Recognition of a bacterial NlpC/P60 family protein by a nanobody

The site on this NlpC/P60 family protein posed a problem of mixed chemistry. Two adjacent arginines lay on a helix, near an acidic loop and a patch of small and nonpolar residues. A binder had to satisfy the charges while covering the hydrocarbon around them. Every structure and every verdict on binding below was computed, not measured.

Target sequence: MSEFGAYIGIPWQEGAAGPDAYDCMSFVAEVQRRHFGIVMPRITIPDYDDVRQLVRLINGHAENEHWQMVAAPRHGDIVFIRHPAHYGVWLDVDGGGVLHCSRWAGVVFNSDSSWHTSGFGRKQYLRHRSRA

Starting nanobody: QVQLVESGGGLAKPGGSLRLSCVATGTSIRLYTTGWYRQAPGKDRELVAEIYPLGNTYYADSVKGRFTISRDDAKNAVYLQMSDLKSEDTAVYYCNIFGGYSRRSITRGYNYWGQGTRVTVSS

This is the structural model for those sequences.
């Protein structure tokens, strides 16, 4: 059993930071800290429906001196999606896919092979420079 | 069956110390992320400290420098040494085991909680 399976089914809640609920960004921060030893800056989301602000906040923290965009995913990479604006973690489990906390389903794993049916758009991948 | 039993809570004065213990049965805590969480009345449960299988640790900012987590593999126990206690440390403290096994597929993992031990810090 994967160490990540314990997250499946934890609900989404606006502004939650664990352990009983997460939002999409706080979930990614938890996974990075716990499993990859990376402490991410806290990001406060004033309005989860303001897509431009969410993208700006994520971009301000995602691609920077600590994170770089990569063409192909590797275990522990951050997955950024613009449409709808969303964050997840790429895992090399079950043939590859995204572990994420969606506002409708809580924490789920979606395989890469079925990603096009998920309702989320094209994935962009970010790798921590300490892992490059 | 995994069971976690916390002990060591009680009443303390500001500036005082307490040592919490969590003894696990049914599994080896060395294999998992283990840690302490706390919940004050009317608040969400929050992380206090964690210790990872390799022995490295993490602390919430609110307790850094005051609290120390440790693990005794022979006794299958995790401890929280609390020093310089403050009234805001008043809470029920929970032991947690989190994680999975060695297999590389996404399945349901382990997320076990103890019953909690109460810590009250008051003048």
């Amino acid at each position: 059993m994967s160490e990540f399976g314990a997250y499946i089914g934890i609900p989404w809640q606006e502004g939650a930071a664990g352990p009983d609920a997460y939002d999409c960004m706080s979930f990614v921060a938890e996974v990075q800290r716990r499993h990859f030893g990376i402490v991410m800056p806290r990001i406060t989301i004033p309005d989860y429906d303001d897509v431009r602000q969410l993208v700006r906040l994520i971009n301000g923290h995602a691609e920077n001196e600590h994170w770089q965009m990569v063409a192909a995913p590797r275990h522990g990479d951050i997955v950024f999606i613009r449409h709808p604006a969303h964050y997840g973690v790429w895992l090399d489990v079950d043939g590859g896919g995204v572990l994420h906390c969606s506002r409708w389903a809580g924490v789920v794993f979606n395989s890469d092979s079925s990603w096009h049916t998920s309702g989320f758009g094209r994935k962009q991948y970010l790798r921590h420079r300490s892992r490059a | 069956q995994v069971q976690l039993v916390e002990s060591g809570g009680g009443l303390a004065k500001p500036g005082g110390s307490l040592r919490l213990s969590c003894v696990a049965t049914g599994t080896s805590i060395r294999l998992y992320t283990t840690g302490w969480y706390r919940q004050a009345p009317g608040k969400d449960r929050e992380l206090v400290a964690e210790i990872y299988p390799l022995g490295n640790t993490y602390y919430a900012d609110s307790v850094k420098g005051r609290f120390t987590i440790s693990r005794d593999d022979a006794k299958n126990a995790v401890y929280l040494q609390m020093s310089d206690l403050k009234s805001e440390d008043t809470a029920v403290y929970y032991c947690n085991i989190f994680g999975g096994y060695s297999r590389r597929s996404i399945t349901r993992g382990y997320n076990y909680w103890g019953q909690g031990t109460r810590v009250t810090v008051s003048s």

Residues were numbered sequentially along each chain, not by an antibody convention. In the starting model, the binder's Glu50 formed salt bridges with target Arg33 and Arg34, flanked by Tyr52 and Tyr58 of the same loop, CDR2. Framework residues Tyr37, Arg45 and Trp113 lay against target Pro19. From CDR3, Phe98 covered target Ala6, Tyr7 and Arg34, while Ile106 reached a separate nonpolar patch. Each mutant was made from, and compared with, the best design so far.

Mutant 1. Binding with p.Tyr101Trp, p.Arg104Ile and p.Thr107Phe was predicted to worsen greatly. In CDR3, Tyr101 had rested on target Met1, while Arg104 and Thr107 had only grazed target Asp94 and Gly5. The mutant gave no reliable binding geometry, so the loss could not be traced to one substitution. The starting design was kept.

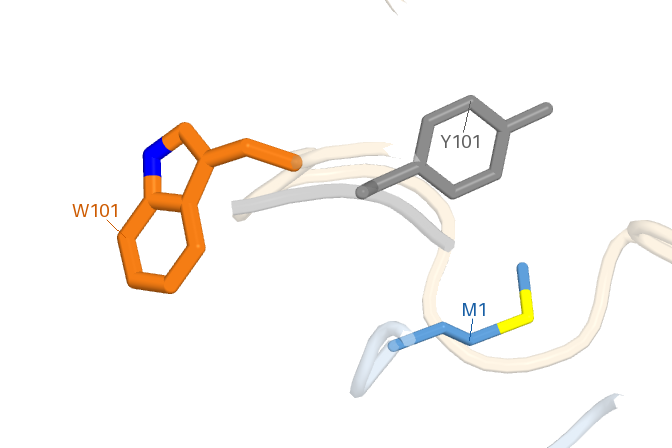
Substitution p.Tyr101Trp, overlaid on the earlier pose near target Met1, with the old side chain gray, the new one orange and target residues blue. The close-ups each come from a single predicted structure, whose polar contacts are dashed; only those that persist from model to model count as bonds in the text.

Mutant 2. For p.Thr33Ile, the prediction was a large improvement. Threonine at this CDR1 position had hardly reached target Arg34, whereas isoleucine packed against it. Arginine carries a hydrocarbon stem beneath its charge, which probably suited the nonpolar replacement. Elsewhere, binder Ile106 gained contact with target Ile8, and binder Arg45 lost its packing on target Pro19. This became the best design so far.

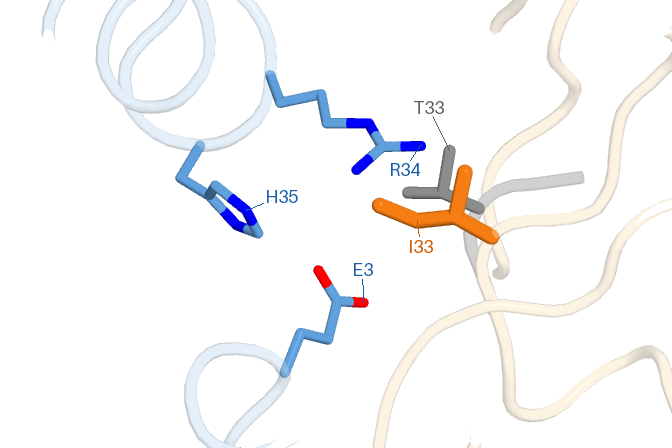
Substitution p.Thr33Ile, with target Glu3, Arg34 and His35.

Mutant 3. The CDR3 substitution p.Gly109Thr merited a look because it was predicted to impair binding. Glycine had skimmed target Gly5 and Ala6. Threonine packed on Ala6, and binder Arg45 returned to target Pro19, but binder Ile106 lost its packing on target Phe4, Ile8 and Val93. The local gain may have cost a better fit further along the loop, and the substitution was dropped.

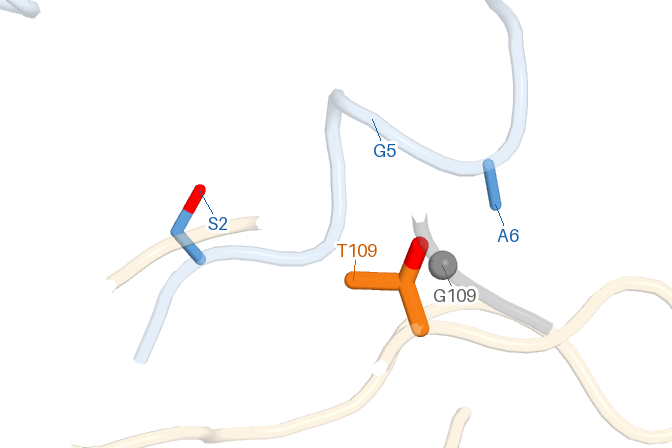
Substitution p.Gly109Thr, with target Ser2, Gly5 and Ala6.

Mutant 4. With p.Ile33Asn, p.Arg104Gly and p.Thr107Ser, there was reason to expect much weaker binding. Ile33 had covered target Arg34, Arg104 had made a backbone-to-backbone hydrogen bond with target Asp94, and Thr107 had brushed target Gly5 and Ala6. No dependable complex emerged. A polar amide at binder position 33 was a plausible cause, though it was not tested alone.

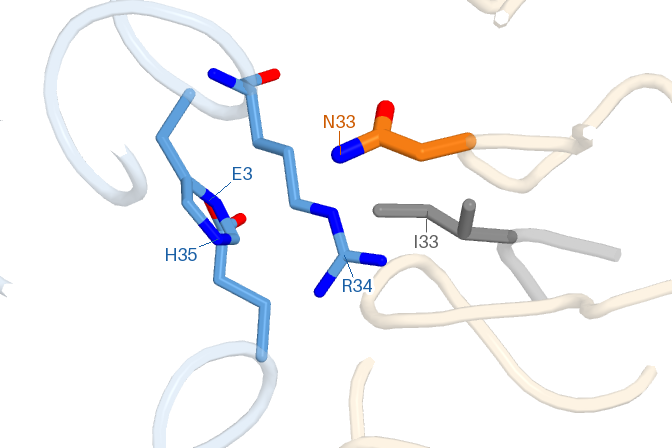
Substitution p.Ile33Asn, with target Glu3, Arg34 and His35.

Mutant 5. Introduced into the best design so far, p.Ile33Asn, p.Gly100Phe and p.Tyr110Gly severely impaired predicted binding. Besides replacing the isoleucine on target Arg34, they altered two CDR3 residues: Gly100, whose backbone had hydrogen-bonded to that of target Ser2, and Tyr110, at the fringe of target Ala6. The mutant could not be placed with confidence, and any of the three might have been responsible.

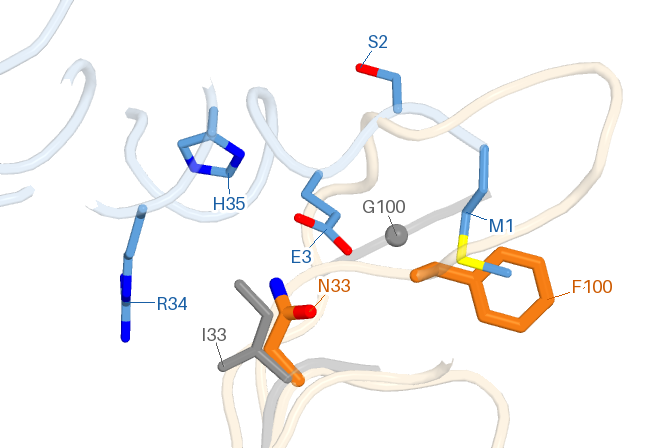
Substitutions p.Ile33Asn and p.Gly100Phe, overlaid on the earlier pose with target Met1, Ser2, Glu3, Arg34 and His35.

Mutant 6. Binding with p.Tyr110Ala was predicted to worsen. Tyrosine and alanine both made only marginal contact with target Ala6, so the contacts did not explain the result. Mutant 2 remained the best design so far.

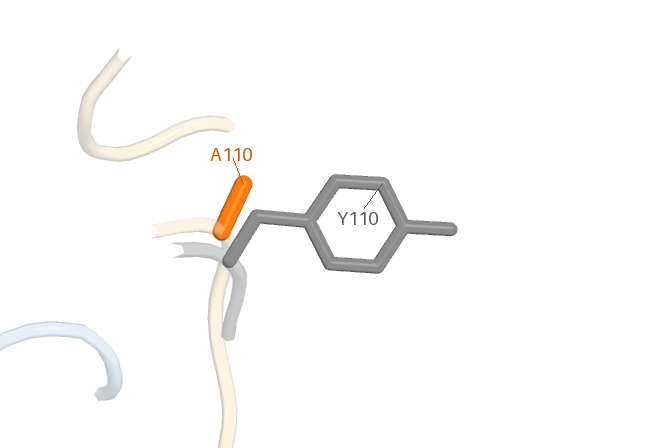
Substitution p.Tyr110Ala, with no target residue close enough to be drawn.

Mutant 7. For p.Ile33Phe with p.Ile106Thr, the prediction was an improvement. The phenyl ring kept the packing on target Arg34 and extended it to His35, as a broad, flat side chain can beside guanidinium and imidazole groups. Ile106 had packed on target Phe4, Ile8, Val93 and Phe109, with a backbone hydrogen bond to Asp94; threonine merely grazed target Met1 and Ser2. The pose shifted, and binder Tyr52 gained a hydrogen bond to the backbone of target Arg33. Both substitutions were carried forward, their separate effects unresolved by this mutant.

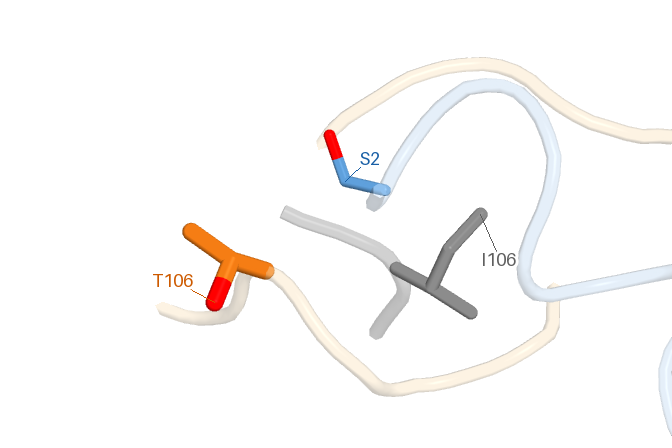
Substitution p.Ile106Thr near target Ser2, with the old binder overlaid on the new pose.

Mutant 8. The pair p.Phe33Asn and p.Gly100Pro was of interest because it was predicted to impair binding severely. Phe33 had covered target Arg34 and His35, and Gly100 had lain lightly against target Ser2 and Glu3. No credible pose was found. Loss of the ring, proline's restriction of the backbone, or both could have been the cause.

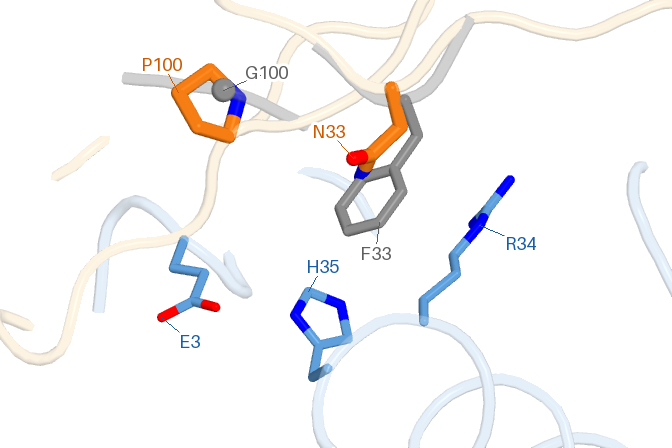
Substitutions p.Phe33Asn and p.Gly100Pro, overlaid on the earlier pose with target Glu3, Arg34 and His35.

Mutant 9. With p.Phe33Glu and p.Tyr58Asn, there was reason to expect far weaker binding. Two aromatic contacts were removed together, Phe33 on target Arg34 and His35, and Tyr58 on target Arg33, and the model settled on no trustworthy arrangement. An extra carboxylate might have seemed a natural partner for the arginines, but it apparently could not make up for the two rings.

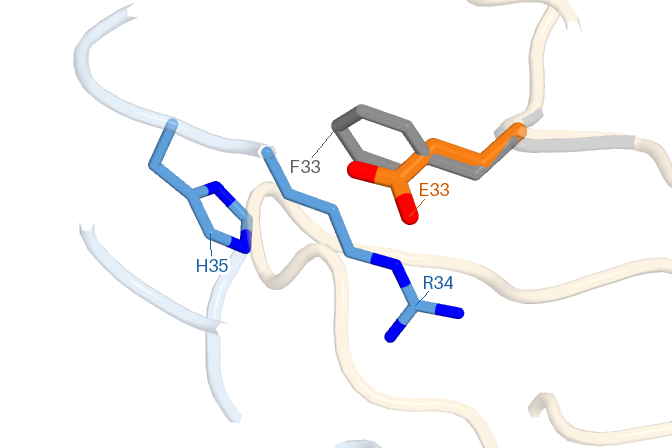
Substitution p.Phe33Glu, overlaid on the earlier pose with target Arg34 and His35.

Mutant 10. Placed in the best design so far, p.Gly100Tyr greatly impaired predicted binding. Tyrosine packed on target Ser2 and Glu3, which glycine had scarcely met, so added contact was no guide to the outcome. The loop may have needed glycine's small size or backbone freedom, an inference consistent with the phenylalanine and proline mutants at this position.

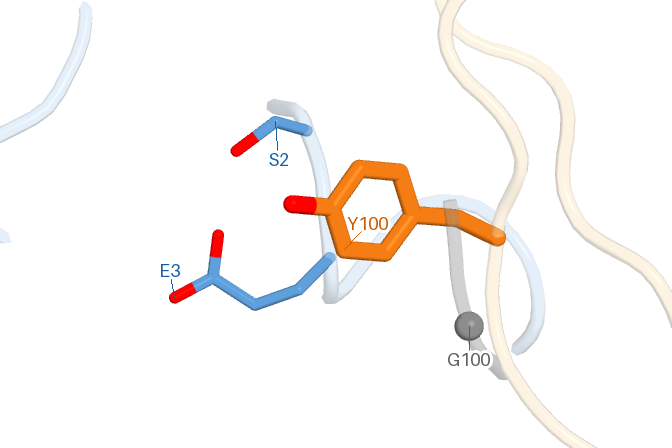
Substitution p.Gly100Tyr, with target Ser2 and Glu3.

Mutant 11. Binding with p.Phe33Asn and p.Thr106Leu was predicted to worsen greatly. Phe33 had lain on target Arg34 and His35, and Thr106 at the edge of target Met1 and Ser2. Like every earlier mutant with Asn33, this one lacked a convincing pose, so leucine's own effect was unknown. Mutant 7 remained the best design so far.

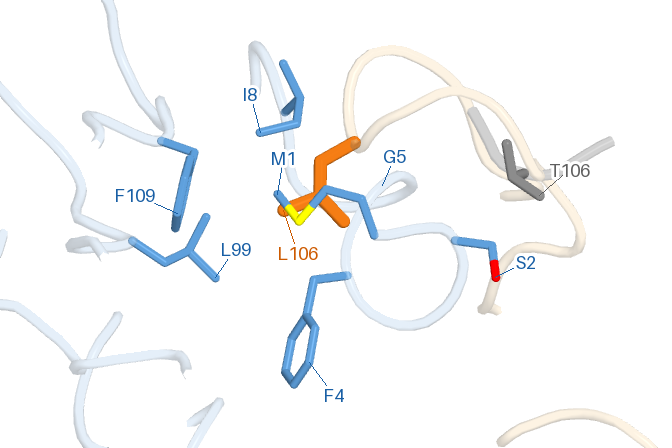
Substitution p.Thr106Leu, overlaid on the earlier pose with target Met1, Ser2, Phe4, Gly5, Ile8, Leu99 and Phe109.

Mutant 12. For p.Tyr101Leu, p.Gly109Leu and p.Tyr110Ala together, the prediction was an improvement. Position 101 traded a faint contact with target Ser2 for one with Glu3, and position 110 stayed marginal to target Ala6. Leu109 packed on target Gly5, where the absence of a side chain leaves helix backbone open to cover, and binder Phe98 gained target Ile10. The added nonpolar packing may have helped, but no substitution could be credited alone. All three were carried forward, including the alanine that had been unfavorable by itself in mutant 6.

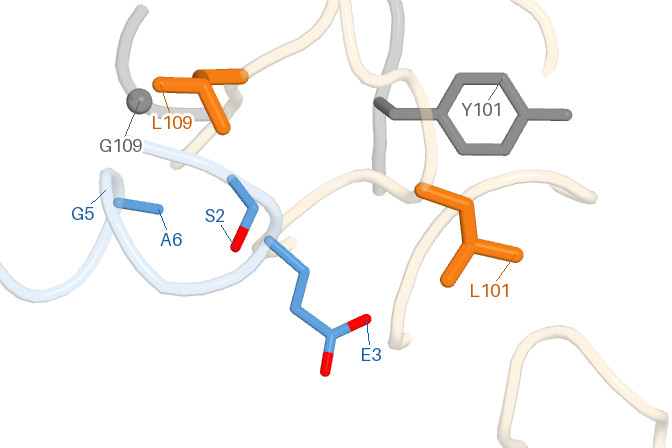
Substitutions p.Gly109Leu and p.Tyr101Leu, with target Ser2, Glu3, Gly5 and Ala6.

Mutant 13. The pair p.Phe33Ile and p.Ser105Arg deserved attention because it was predicted to impair binding. Isoleucine kept target Arg34 but lost His35, while CDR3 position 105 made no lasting contact with either side chain. Binder Leu109 gained target Glu3, but binder Tyr52 lost its bond to the backbone of target Arg33, and binder Phe98 lost target Ile10. These losses pointed tentatively to the missing ring.

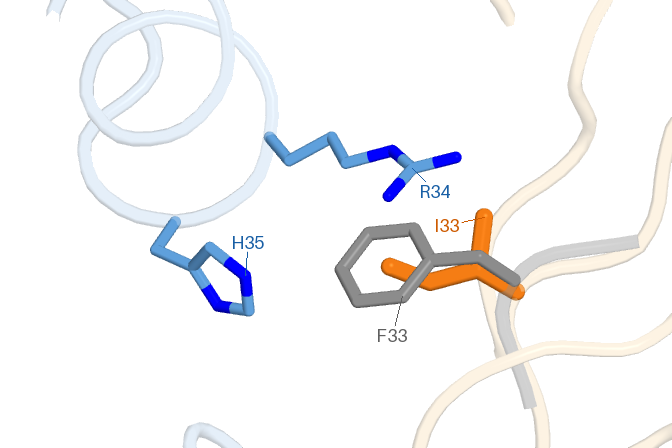
Substitution p.Phe33Ile, with target Arg34 and His35.

Mutant 14. With p.Glu50Ser, there was reason to expect much weaker binding. The CDR2 glutamate had formed salt bridges with both target Arg33 and Arg34, which a short, neutral serine could not replace. This single substitution left no well-defined complex, suggesting that the charge pairing anchored the interface.

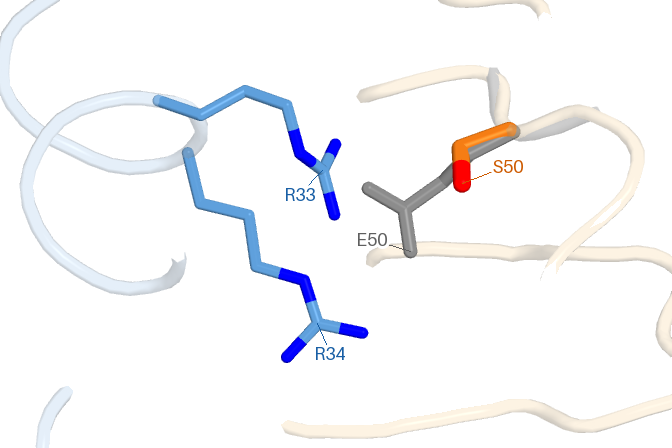
Substitution p.Glu50Ser, overlaid on the earlier pose with target Arg33 and Arg34.

Mutant 15. Made in the best design so far, p.Ser105Arg, p.Thr106Ile and p.Leu109Gly impaired predicted binding. Arg105 just reached target Asp94. Unlike Thr106, which by then had no steady partner, Ile106 packed on target Phe4, Ile8, Val93 and Phe109 and made a backbone hydrogen bond to Asp94. However, binder position 109 gave up its packing on target Gly5, and binder Phe98 lost target Ile10. Recovering the nonpolar patch apparently did not repay those losses.

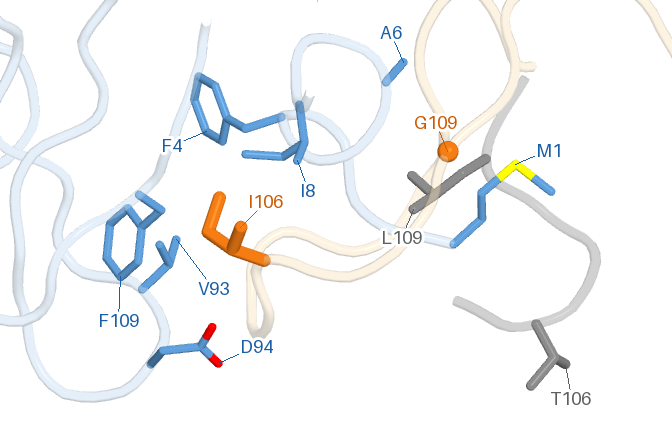
Substitutions p.Thr106Ile and p.Leu109Gly, with the old binder overlaid on the new pose beside target Met1, Phe4, Ala6, Ile8, Val93, Asp94 and Phe109.

Mutant 16. Binding with p.Ser105Arg alone was predicted to hold about level. Neither side chain engaged the target persistently, which probably explained the tolerance. Serine was retained.

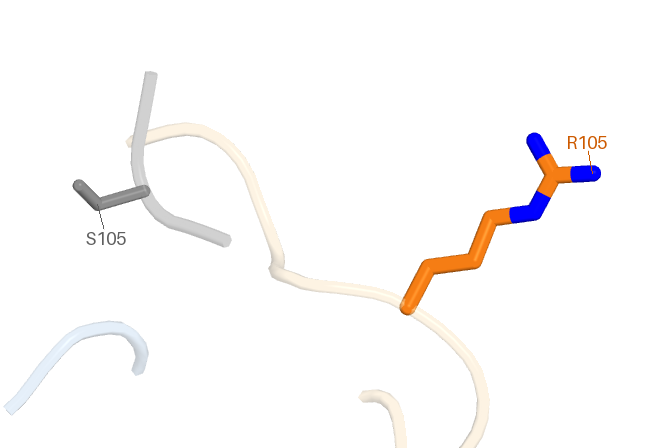
Substitution p.Ser105Arg, with the old binder overlaid on the new pose and no target residue near enough to be drawn.

Mutant 17. For p.Phe33Ile alone, the prediction was a setback. Isoleucine again packed on target Arg34 without His35. Binder Tyr52 lost its bond to the backbone of target Arg33, and binder Phe98 lost target Ile10. This isolated the ring's advantage and suggested that it also helped to seat other binder residues.

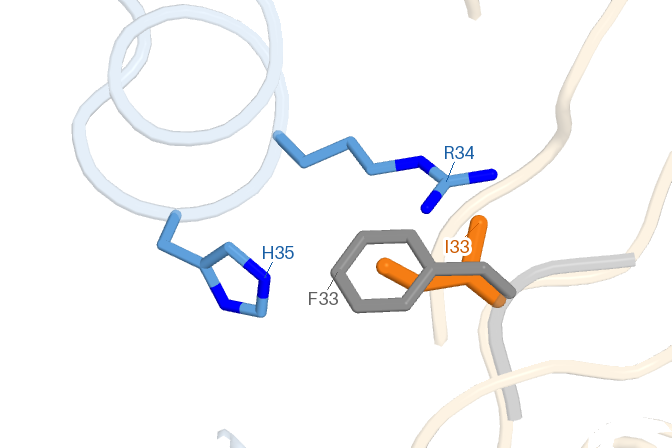
Substitution p.Phe33Ile, with target Arg34 and His35.

Mutant 18. The combination of p.Phe33Ile, p.Ser105Arg and p.Thr106Ile was worth examining because it was predicted to impair binding severely. The losses of mutant 17 recurred, and neither Arg105 nor Ile106 found a stable partner. The larger fall than in mutant 13 implicated Ile106 in this background, although the contacts did not show why.

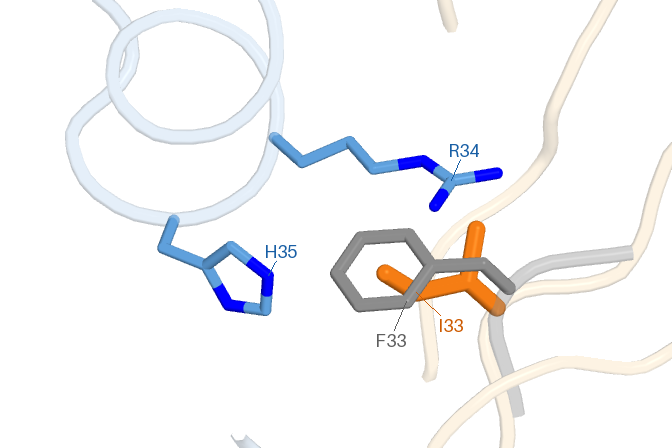
Substitution p.Phe33Ile in the triple mutant, with target Arg34 and His35.

The best design overall was mutant 12, which differed from the start by p.Thr33Phe, p.Tyr101Leu, p.Ile106Thr, p.Gly109Leu and p.Tyr110Ala. Its predicted binding was far better than that of the starting nanobody, though its modelled interface was only moderately confident.

Final nanobody: QVQLVESGGGLAKPGGSLRLSCVATGTSIRLYFTGWYRQAPGKDRELVAEIYPLGNTYYADSVKGRFTISRDDAKNAVYLQMSDLKSEDTAVYYCNIFGGLSRRSTTRLANYWGQGTRVTVSS

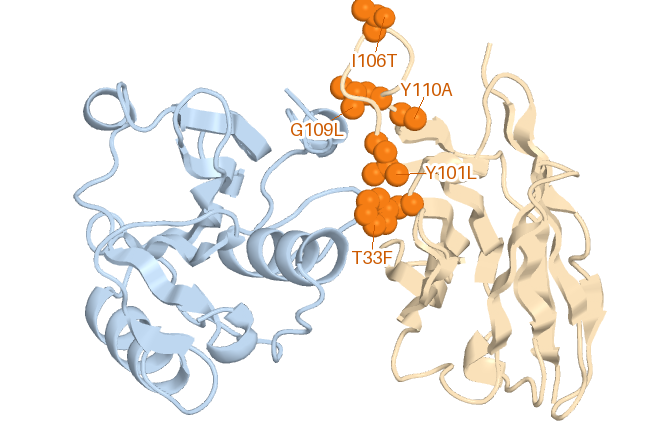
The whole final complex, with the target pale blue, the binder pale orange and side chains that differ from the start as orange spheres.

The predictions favored a binder built around target Arg33 and Arg34, with a carboxylate at binder position 50 to pair with both and nonpolar surface around them. At binder position 33, phenylalanine was preferred to isoleucine, and isoleucine to threonine. Tyr52 and Tyr58 flanked the arginines, while Phe98 covered target Ala6, Tyr7, Ile10 and Arg34. Framework Tyr37, Arg45 and Trp113 held target Pro19, with Tyr37 also hydrogen-bonded to target Arg34 and Arg45 paired with target Asp20. None of these supporting residues was varied alone.

In CDR3, the predictions favored glycine at 100 and, as a group, Leu101, Thr106, Leu109 and Ala110, while position 105 accepted serine or arginine. They argued against removing the charge at 50, adding bulk at 100 and placing threonine at 109. Asparagine and glutamate at 33 also appeared unsuitable, though both were tested only alongside other substitutions.